Design review of a minibinder against a Flavobacteriales PEGA domain-containing protein

Target, a PEGA domain-containing protein from a Flavobacteriales bacterium: MKTRNLPRPSLRFVAVFAIATCIAPTGSAQKHTDKVMIRGQVLVSDTARSGTLEVVEVDNHYCVPLVVHSNGRFELVLEAGNKAYLRFEKDGYLTKEVLVDTHNANITREAVRKNKMLRFAVQMTPELPDKRLHYAAPVGIISFLNGTGLMKVRYDRRLVRRSDGDIVAN

Starting design, a 63-residue minibinder: MRRRERLRRLEEIARAFLKDEFPDKDVEFEEAEAEEDEDGDVVRLTYKVRIGGEEGEFTVIRL

Computed backbone of the complex, before any changes:
Amino acid sequence: MKTRNLPRPSLRFVAVFAIATCIAPTGSAQKHTDKVMIRGQVLVSDTARSGTLEVVEVDNHYCVPLVVHSNGRFELVLEAGNKAYLRFEKDGYLTKEVLVDTHNANITREAVRKNKMLRFAVQMTPELPDKRLHYAAPVGIISFLNGTGLMKVRYDRRLVRRSDGDIVAN
Amino acid sequence: MRRRERLRRLEEIARAFLKDEFPDKDVEFEEAEAEEDEDGDVVRLTYKVRIGGEEGEFTVIRL
């Protein structure tokens, strides 16, 4: 086993891969390192339970509903180099959104080992008396550093007030 | 919910995940490392664990 990986990608490397891509039509479909598994737990009040939850994947603008089990567990498999926009909705609770960007998640051996499974909990927050309040942005943005592929999480819990026009306008 | 209760909730989640992943092995929690946001809320909890005698790490992110 080499102590270092192959030379880092360069402009010359890009030109070489253009030729190699034409030669290898089947690709490496068995690469486990190209996937990131998400295992999550939704928490509602005092106990984890399922409900009307919608999880939206925004890879190429497609929406795929995700099943949350009765114990609040859910699982999702993402390919590396993709973006998933997860939305957790339940009547009586503030909607929370999480962005998972798997670009760079597999660029080093250490990153592959550490990032093959992400585990997180989403604590649903009861609606406030002012029902126009909502989170301004995804409450979490999970991404992976260029160069190392180590996970970086950005948290945002700012609340803003939604105008009536925004709600009605779609 | 107080900070200590949120930490206990995260620990319960971590134990549940590890029990589901390794149902036939003894899981021992050795050390825990907590990361907090600007408000002092725990947002990441990393455990050093021993699973069937082998060392490992387990991380849970709170959102």

The site lay mostly on the target's strands. The binder's third strand paired with the backbone of target R119, A121 and Q123, beside a nonpolar patch that included V98, F120, V153 and Y155. The binder's first helix faced target Q41, L43 and the arginines R39, R73 and R119.

Nothing here was measured: the structures were computed, and every outcome came from comparing modelled interfaces. Each step made one or more swaps in the incumbent, the best design up to that point.

Step 1. R9I+I61F. Binder R9, on the helix, had hydrogen-bonded to the backbone of target S45. Binder I61, on the third strand, had paired with target R119 and A121 and rested against F120, M151 and V153. With these swaps introduced, predicted binding stayed about the same, and the starting design remained the incumbent. I9 only grazed target L43, while F61 kept the nonpolar contacts but lost the backbone bond to R119. The ring apparently offered little that isoleucine had not.

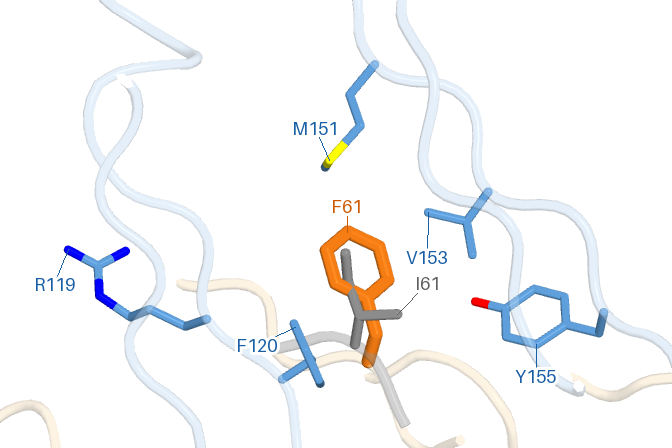
Binder I61F near target R119, F120, M151 and V153, with the old side chain gray, the new one orange and target residues blue. Each close-up shows one of several predicted models, with close polar atoms joined by dashes; only those that persist from model to model count as bonds in the text.

Step 2. E21G+L63R. Binder E21, on the helix, had formed salt bridges with target R39 and R119. The binder's terminal L63 had lain against target V98, F120 and Y155, its backbone bonded to K96, A121 and Q123. This variant was predicted to be a far worse binder than the incumbent and was dropped. It could not be placed reliably on the target. Losing the acid and putting a charge into a nonpolar patch were both plausible causes.

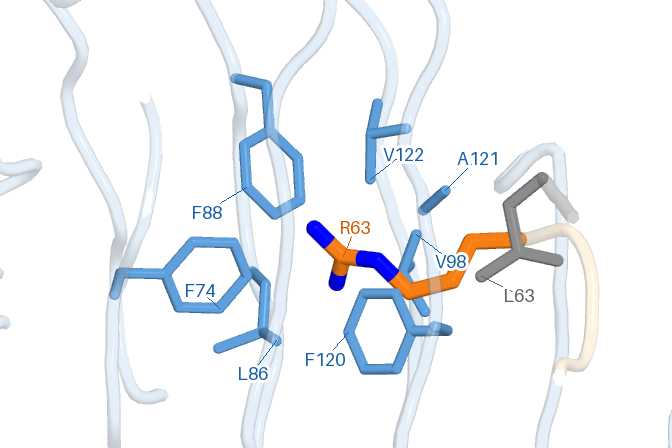
Binder L63R overlaid on the incumbent's pose, near target V98, F120, A121 and V122.

Step 3. I61Y+L63M. Both binder residues had touched the nonpolar patch around target F120. The predicted outcome was essentially unchanged affinity, so the incumbent stayed. Y61 behaved like F61, losing the backbone bond to target R119. M63 kept leucine's contacts and also reached target V122, I142 and V153. A flexible nonpolar chain seemed to fit there, though the pair brought no net benefit.

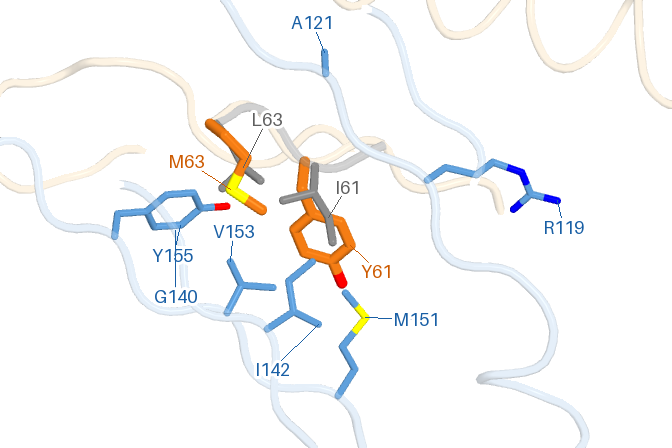
Binder I61Y+L63M near target I142, M151, V153 and Y155.

Step 4. I13R+E21M. Binder I13, on the helix, had leaned on target Q41 and L43, and binder E21 had paired with target R39 and R119. With both swaps, predicted binding weakened sharply, and neither was kept. No dependable pose emerged. Adding a positive charge while removing a negative one probably suited this arginine-rich face poorly.

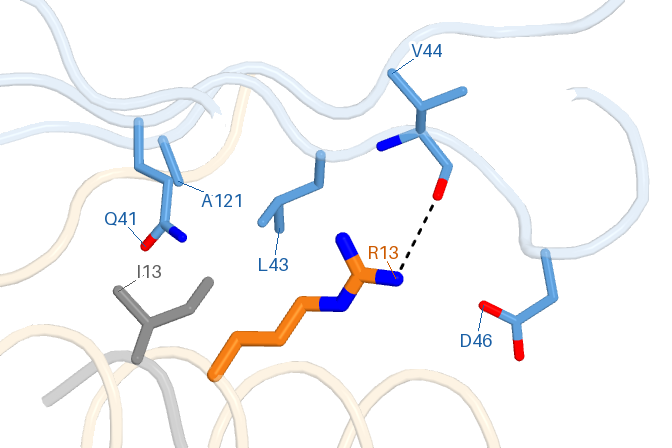
Binder I13R near target Q41, L43 and V44.

Step 5. E21D+T59K. Binder E21 had held its salt bridges, while T59, on the third strand, had only brushed target R119. The variant was modelled as a worse binder than the incumbent and was set aside. Its placement was uncertain. The shorter acid might have fallen short of the arginines, or the lysine might have been repelled by target R119.

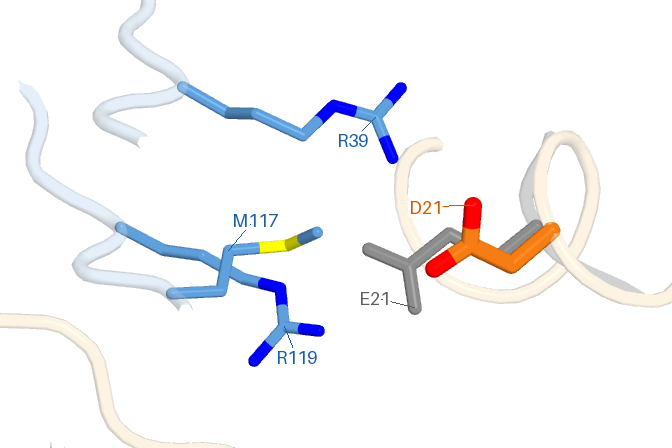
Binder E21D overlaid on the incumbent's pose, near target R39, M117 and R119.

Step 6. R9I. This swap alone replaced the binder arginine that had bonded to target S45. The prediction was no real change in affinity, and the incumbent stood. I9 made only glancing contact with target L43 and D46, suggesting that the hydrogen bond had contributed little.

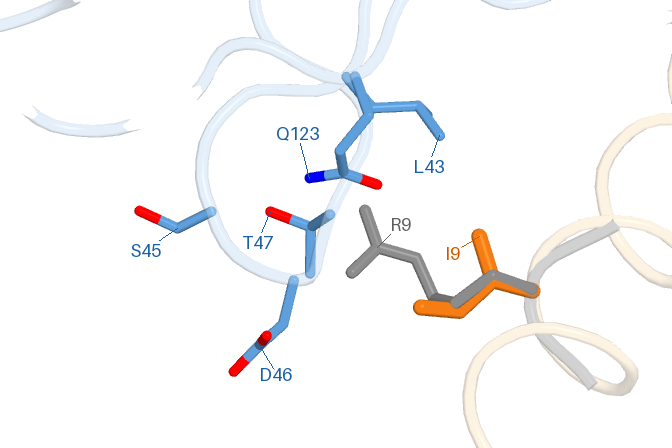
Binder R9I near target L43, S45 and D46.

Step 7. I13S+L63Q. Binder I13 had touched target Q41 and L43, and binder L63 had covered target V98, F120 and Y155. Once these swaps were made, predicted binding fell steeply, and they were discarded. The model found no convincing pose. Both put polar groups where hydrocarbon had met the target, a likely cost that could not be assigned to either alone.

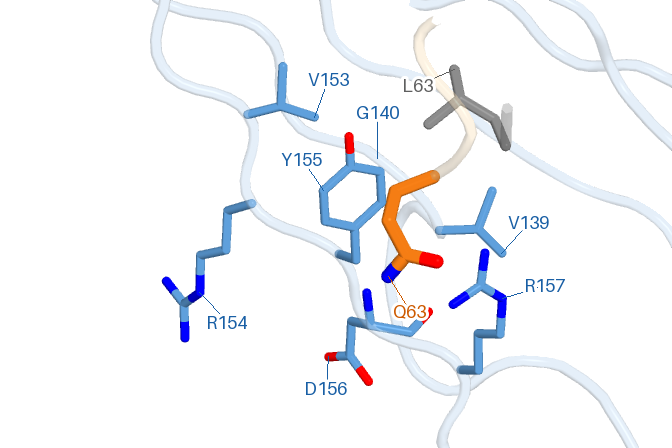
Binder L63Q overlaid on the incumbent's pose, near target V139, G140, V153 and Y155.

Step 8. F17V+E21Y. The ring of binder F17, on the helix, had lain across target R39, G40, R73 and R119, beside the salt bridges of binder E21. The variant was expected to bind less well than the incumbent and was not kept. Its position on the target was unresolved. Aromatic faces and acids both suit arginines, so either loss could have mattered.

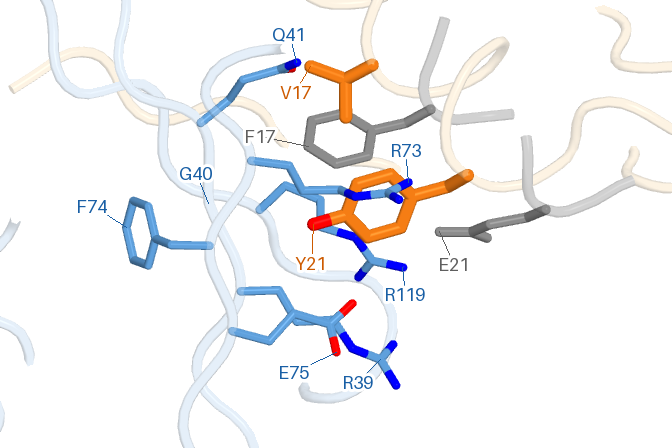
Binder F17V+E21Y near target R39, G40, R73 and R119.

Step 9. R9W. The binder arginine that had reached the backbone of target S45 became a large aromatic. Predicted affinity was about level, leaving the incumbent in place. W9 settled against target L43 and A121, and this packing may simply have offset the lost hydrogen bond.

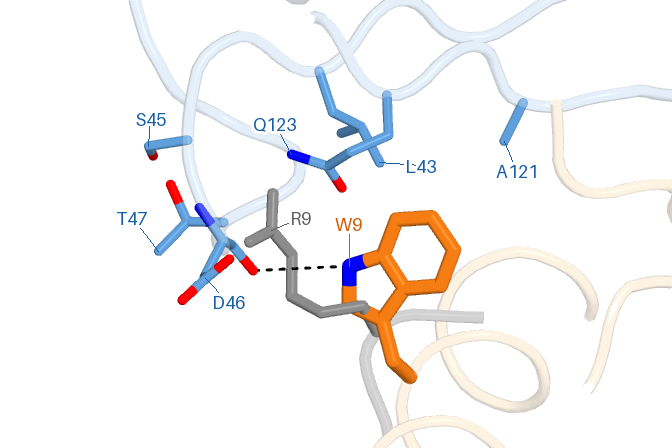
Binder R9W near target L43, S45 and A121.

Step 10. E21I+L63M. Binder E21 had paired with target R39 and R119, and binder L63 had occupied the nonpolar patch. With these swaps, predicted binding weakened, and the incumbent was retained. No trustworthy pose was obtained. Because M63 had been tolerated in step 3, loss of the acid was the likelier cause.

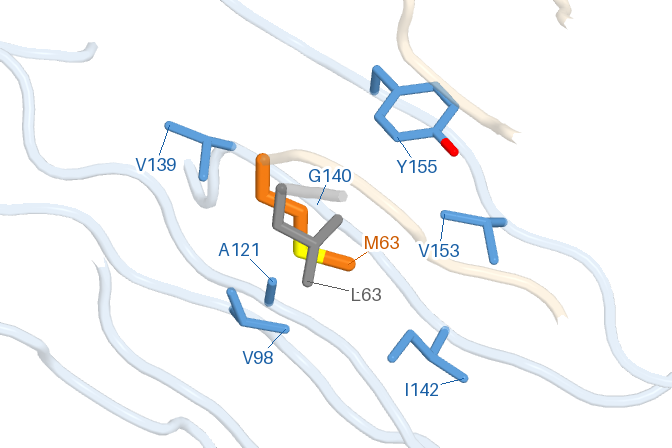
Binder L63M near target V98, I142, V153 and Y155.

Step 11. E21D. The binder acid facing target R39 and R119 was shortened, with no other swap. The variant was predicted to bind about as well as the incumbent, which stayed. D21 preserved the salt bridges, and binder L63 picked up contact with target G140. Charge therefore seemed to matter more than length at position 21, and the loss in step 5 pointed to T59K, alone or in combination.

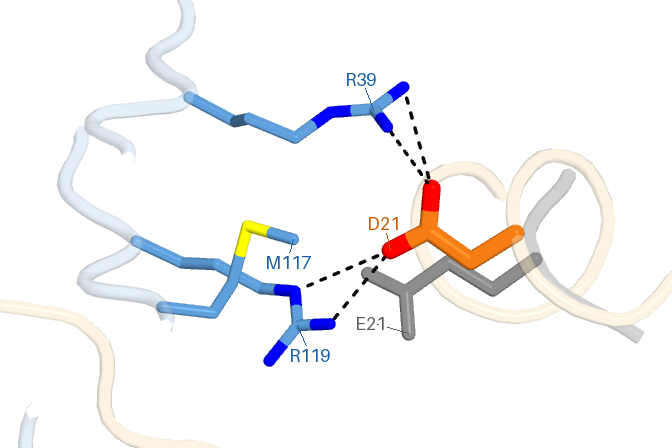
Binder E21D near target R39, M117 and R119.

Step 12. R9L. Leucine replaced the binder arginine that had bonded to target S45. The computed outcome was no appreciable change in affinity, and the swap was not adopted. L9 rested on target L43. With isoleucine, tryptophan and leucine all matching arginine, this position appeared permissive.

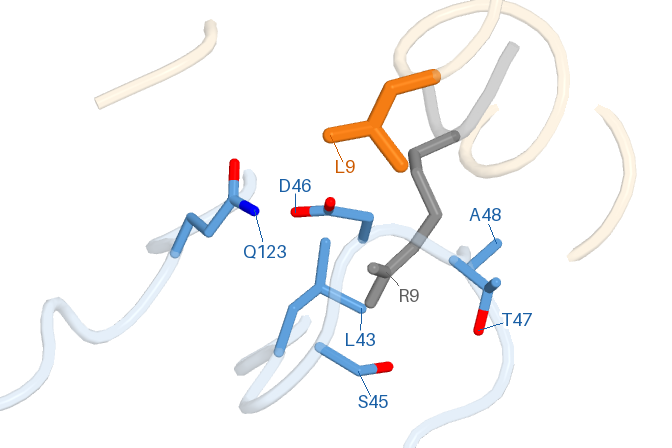
Binder R9L near target L43, S45 and D46.

Step 13. I61G. Binder I61 had paired with the backbone of target R119 and A121 and pressed its side chain against F120, M151 and V153. With glycine there, predicted binding improved greatly, and this variant became the incumbent. G61 gave up the packing but kept the backbone bonds. Earlier in the strand, binder T59 now paired with target M117 and touched L118, and binder F58 also met M117, while binder F17 lost contact with target R39. Removing the side chain probably let the strand lie closer and pair over a longer stretch, which isoleucine, phenylalanine and tyrosine may all have been too bulky to allow.

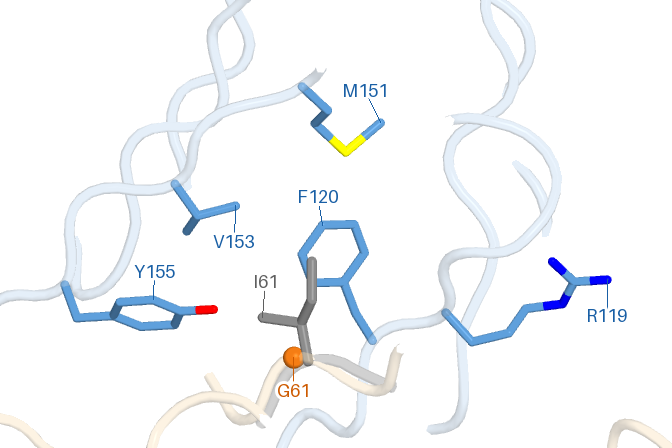
Binder I61G near target R119, F120, M151 and V153.

Step 14. V43L. Binder V43, on the second strand, had lain against target Y155 and bonded to it through its backbone. The variant was predicted to be a much poorer binder than the new incumbent and was rejected. Binder L43 kept the same contacts, so they did not explain the drop.

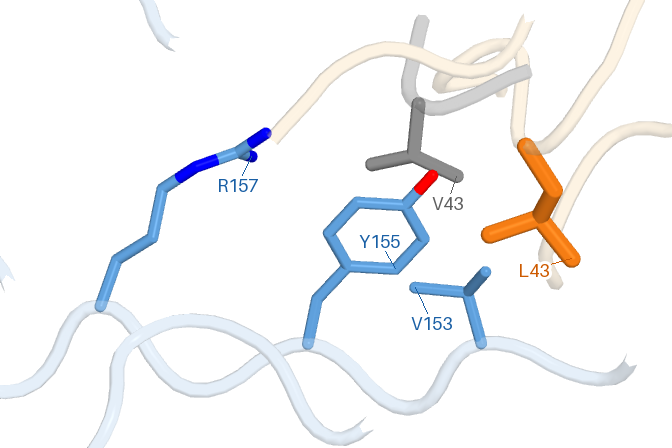
Binder V43L near target V153, Y155 and R157.

Step 15. I13V+V60L. In the incumbent, binder I13 had touched target L43, and binder V60, on the third strand, had only skimmed target R119 and A121. The predicted outcome was a gain of affinity, and both swaps were carried forward. V13 still met target L43, while L60 fitted against target R119, F120 and A121. The longer leucine may have filled space beside the paired strands, although neither swap was tested alone.

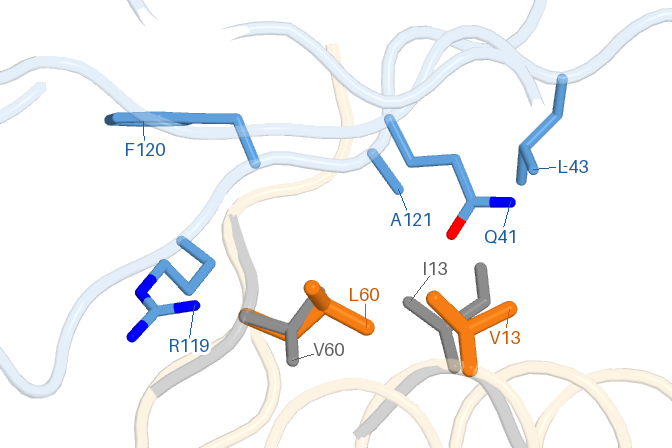
Binder I13V+V60L near target Q41, L43, R119, F120 and A121.

Step 16. R6M+V43L. Binder R6, on the helix, had made no consistent contact with the target, and binder V43 had still engaged target Y155. With this pair introduced, predicted binding improved, giving a new incumbent. M6 just reached target Q123, binder L43 kept its hold on Y155, and the backbone of binder V42 gained a bond to target R157. Since V43L had fared badly in step 14, its effect may have depended on R6M or on the swaps from step 15. The contacts did not settle which.

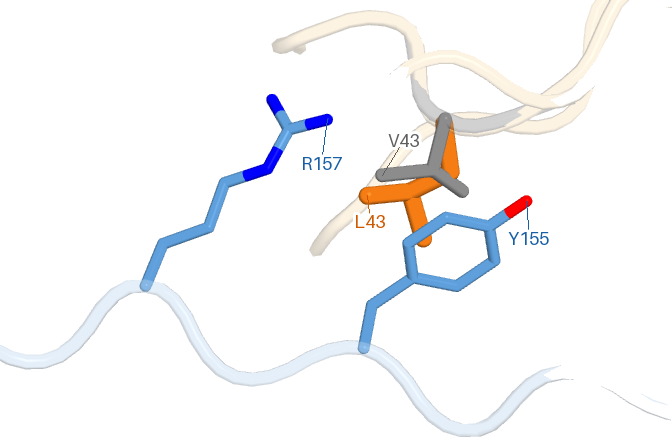
Binder V43L near target Y155 and R157.

Step 17. D24N+L63F. Binder D24, in a loop, had lacked any lasting target contact. Binder L63 had nestled against target V98, F120, V122 and Y155. The variant was modelled as a weaker binder than the incumbent and was dropped. N24 stayed clear of the target. F63 left target V122 and spread onto V139, G140, I142 and V153, and binder F17 regained target R39, but the contacts of binder F58 and T59 with target M117 and L118 disappeared. The ring may have levered the strand away, undoing the pairing gained in step 13, though a part for D24N could not be excluded.

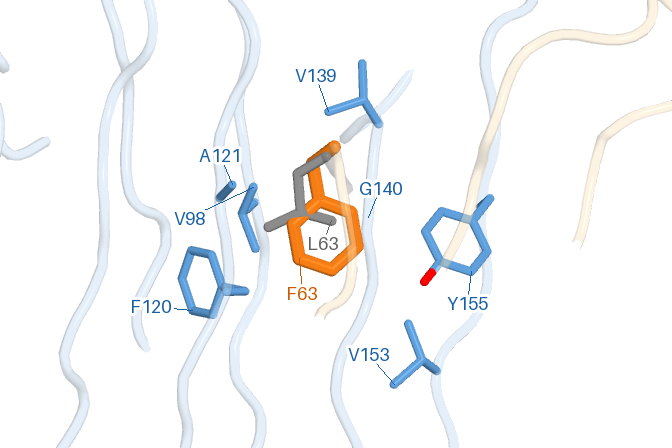
Binder L63F near target V98, F120, V139, V153 and Y155.

The best design overall was the incumbent from step 16, carrying R6M+I13V+V43L+V60L+I61G. It had a confidently modelled interface and was predicted to bind far better than the start.

Final design: MRRREMLRRLEEVARAFLKDEFPDKDVEFEEAEAEEDEDGDVLRLTYKVRIGGEEGEFTLGRL

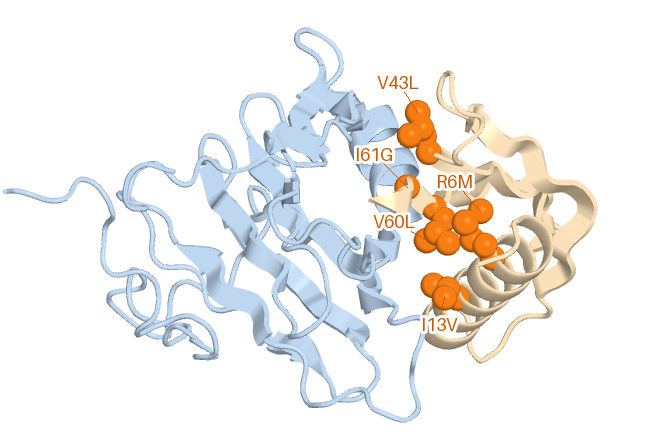
The final complex, with the target pale blue, the binder pale orange and the side chains that differ from the start as orange spheres.

Taken together, the predictions favored a binder strand paired closely with the target backbone from M117 to Q123. Glycine at binder position 61 gave the clearest gain, while aromatics there added nothing. Leucine at 60, adopted together with valine at 13, supplied packing beside that pairing. At binder 63, the patch around target V98, F120 and Y155 suited leucine and tolerated methionine. Arginine, glutamine and phenylalanine there appeared only in paired swaps that lowered predicted binding, as did lysine at 59.

On the binder helix, the predictions favored an acid at 21, either glutamate or aspartate, facing target R39 and R119. The best design also kept D20 paired with target R73, the F17 ring against R73 and R119, and a nonpolar residue at 13 against target L43. Variants that removed the acid at 21, shrank F17 or made 13 polar all fared worse, always alongside a second swap. Binder position 9 accepted varied side chains, whereas leucine at binder 43, against target Y155, was favored only in the company of the other final swaps.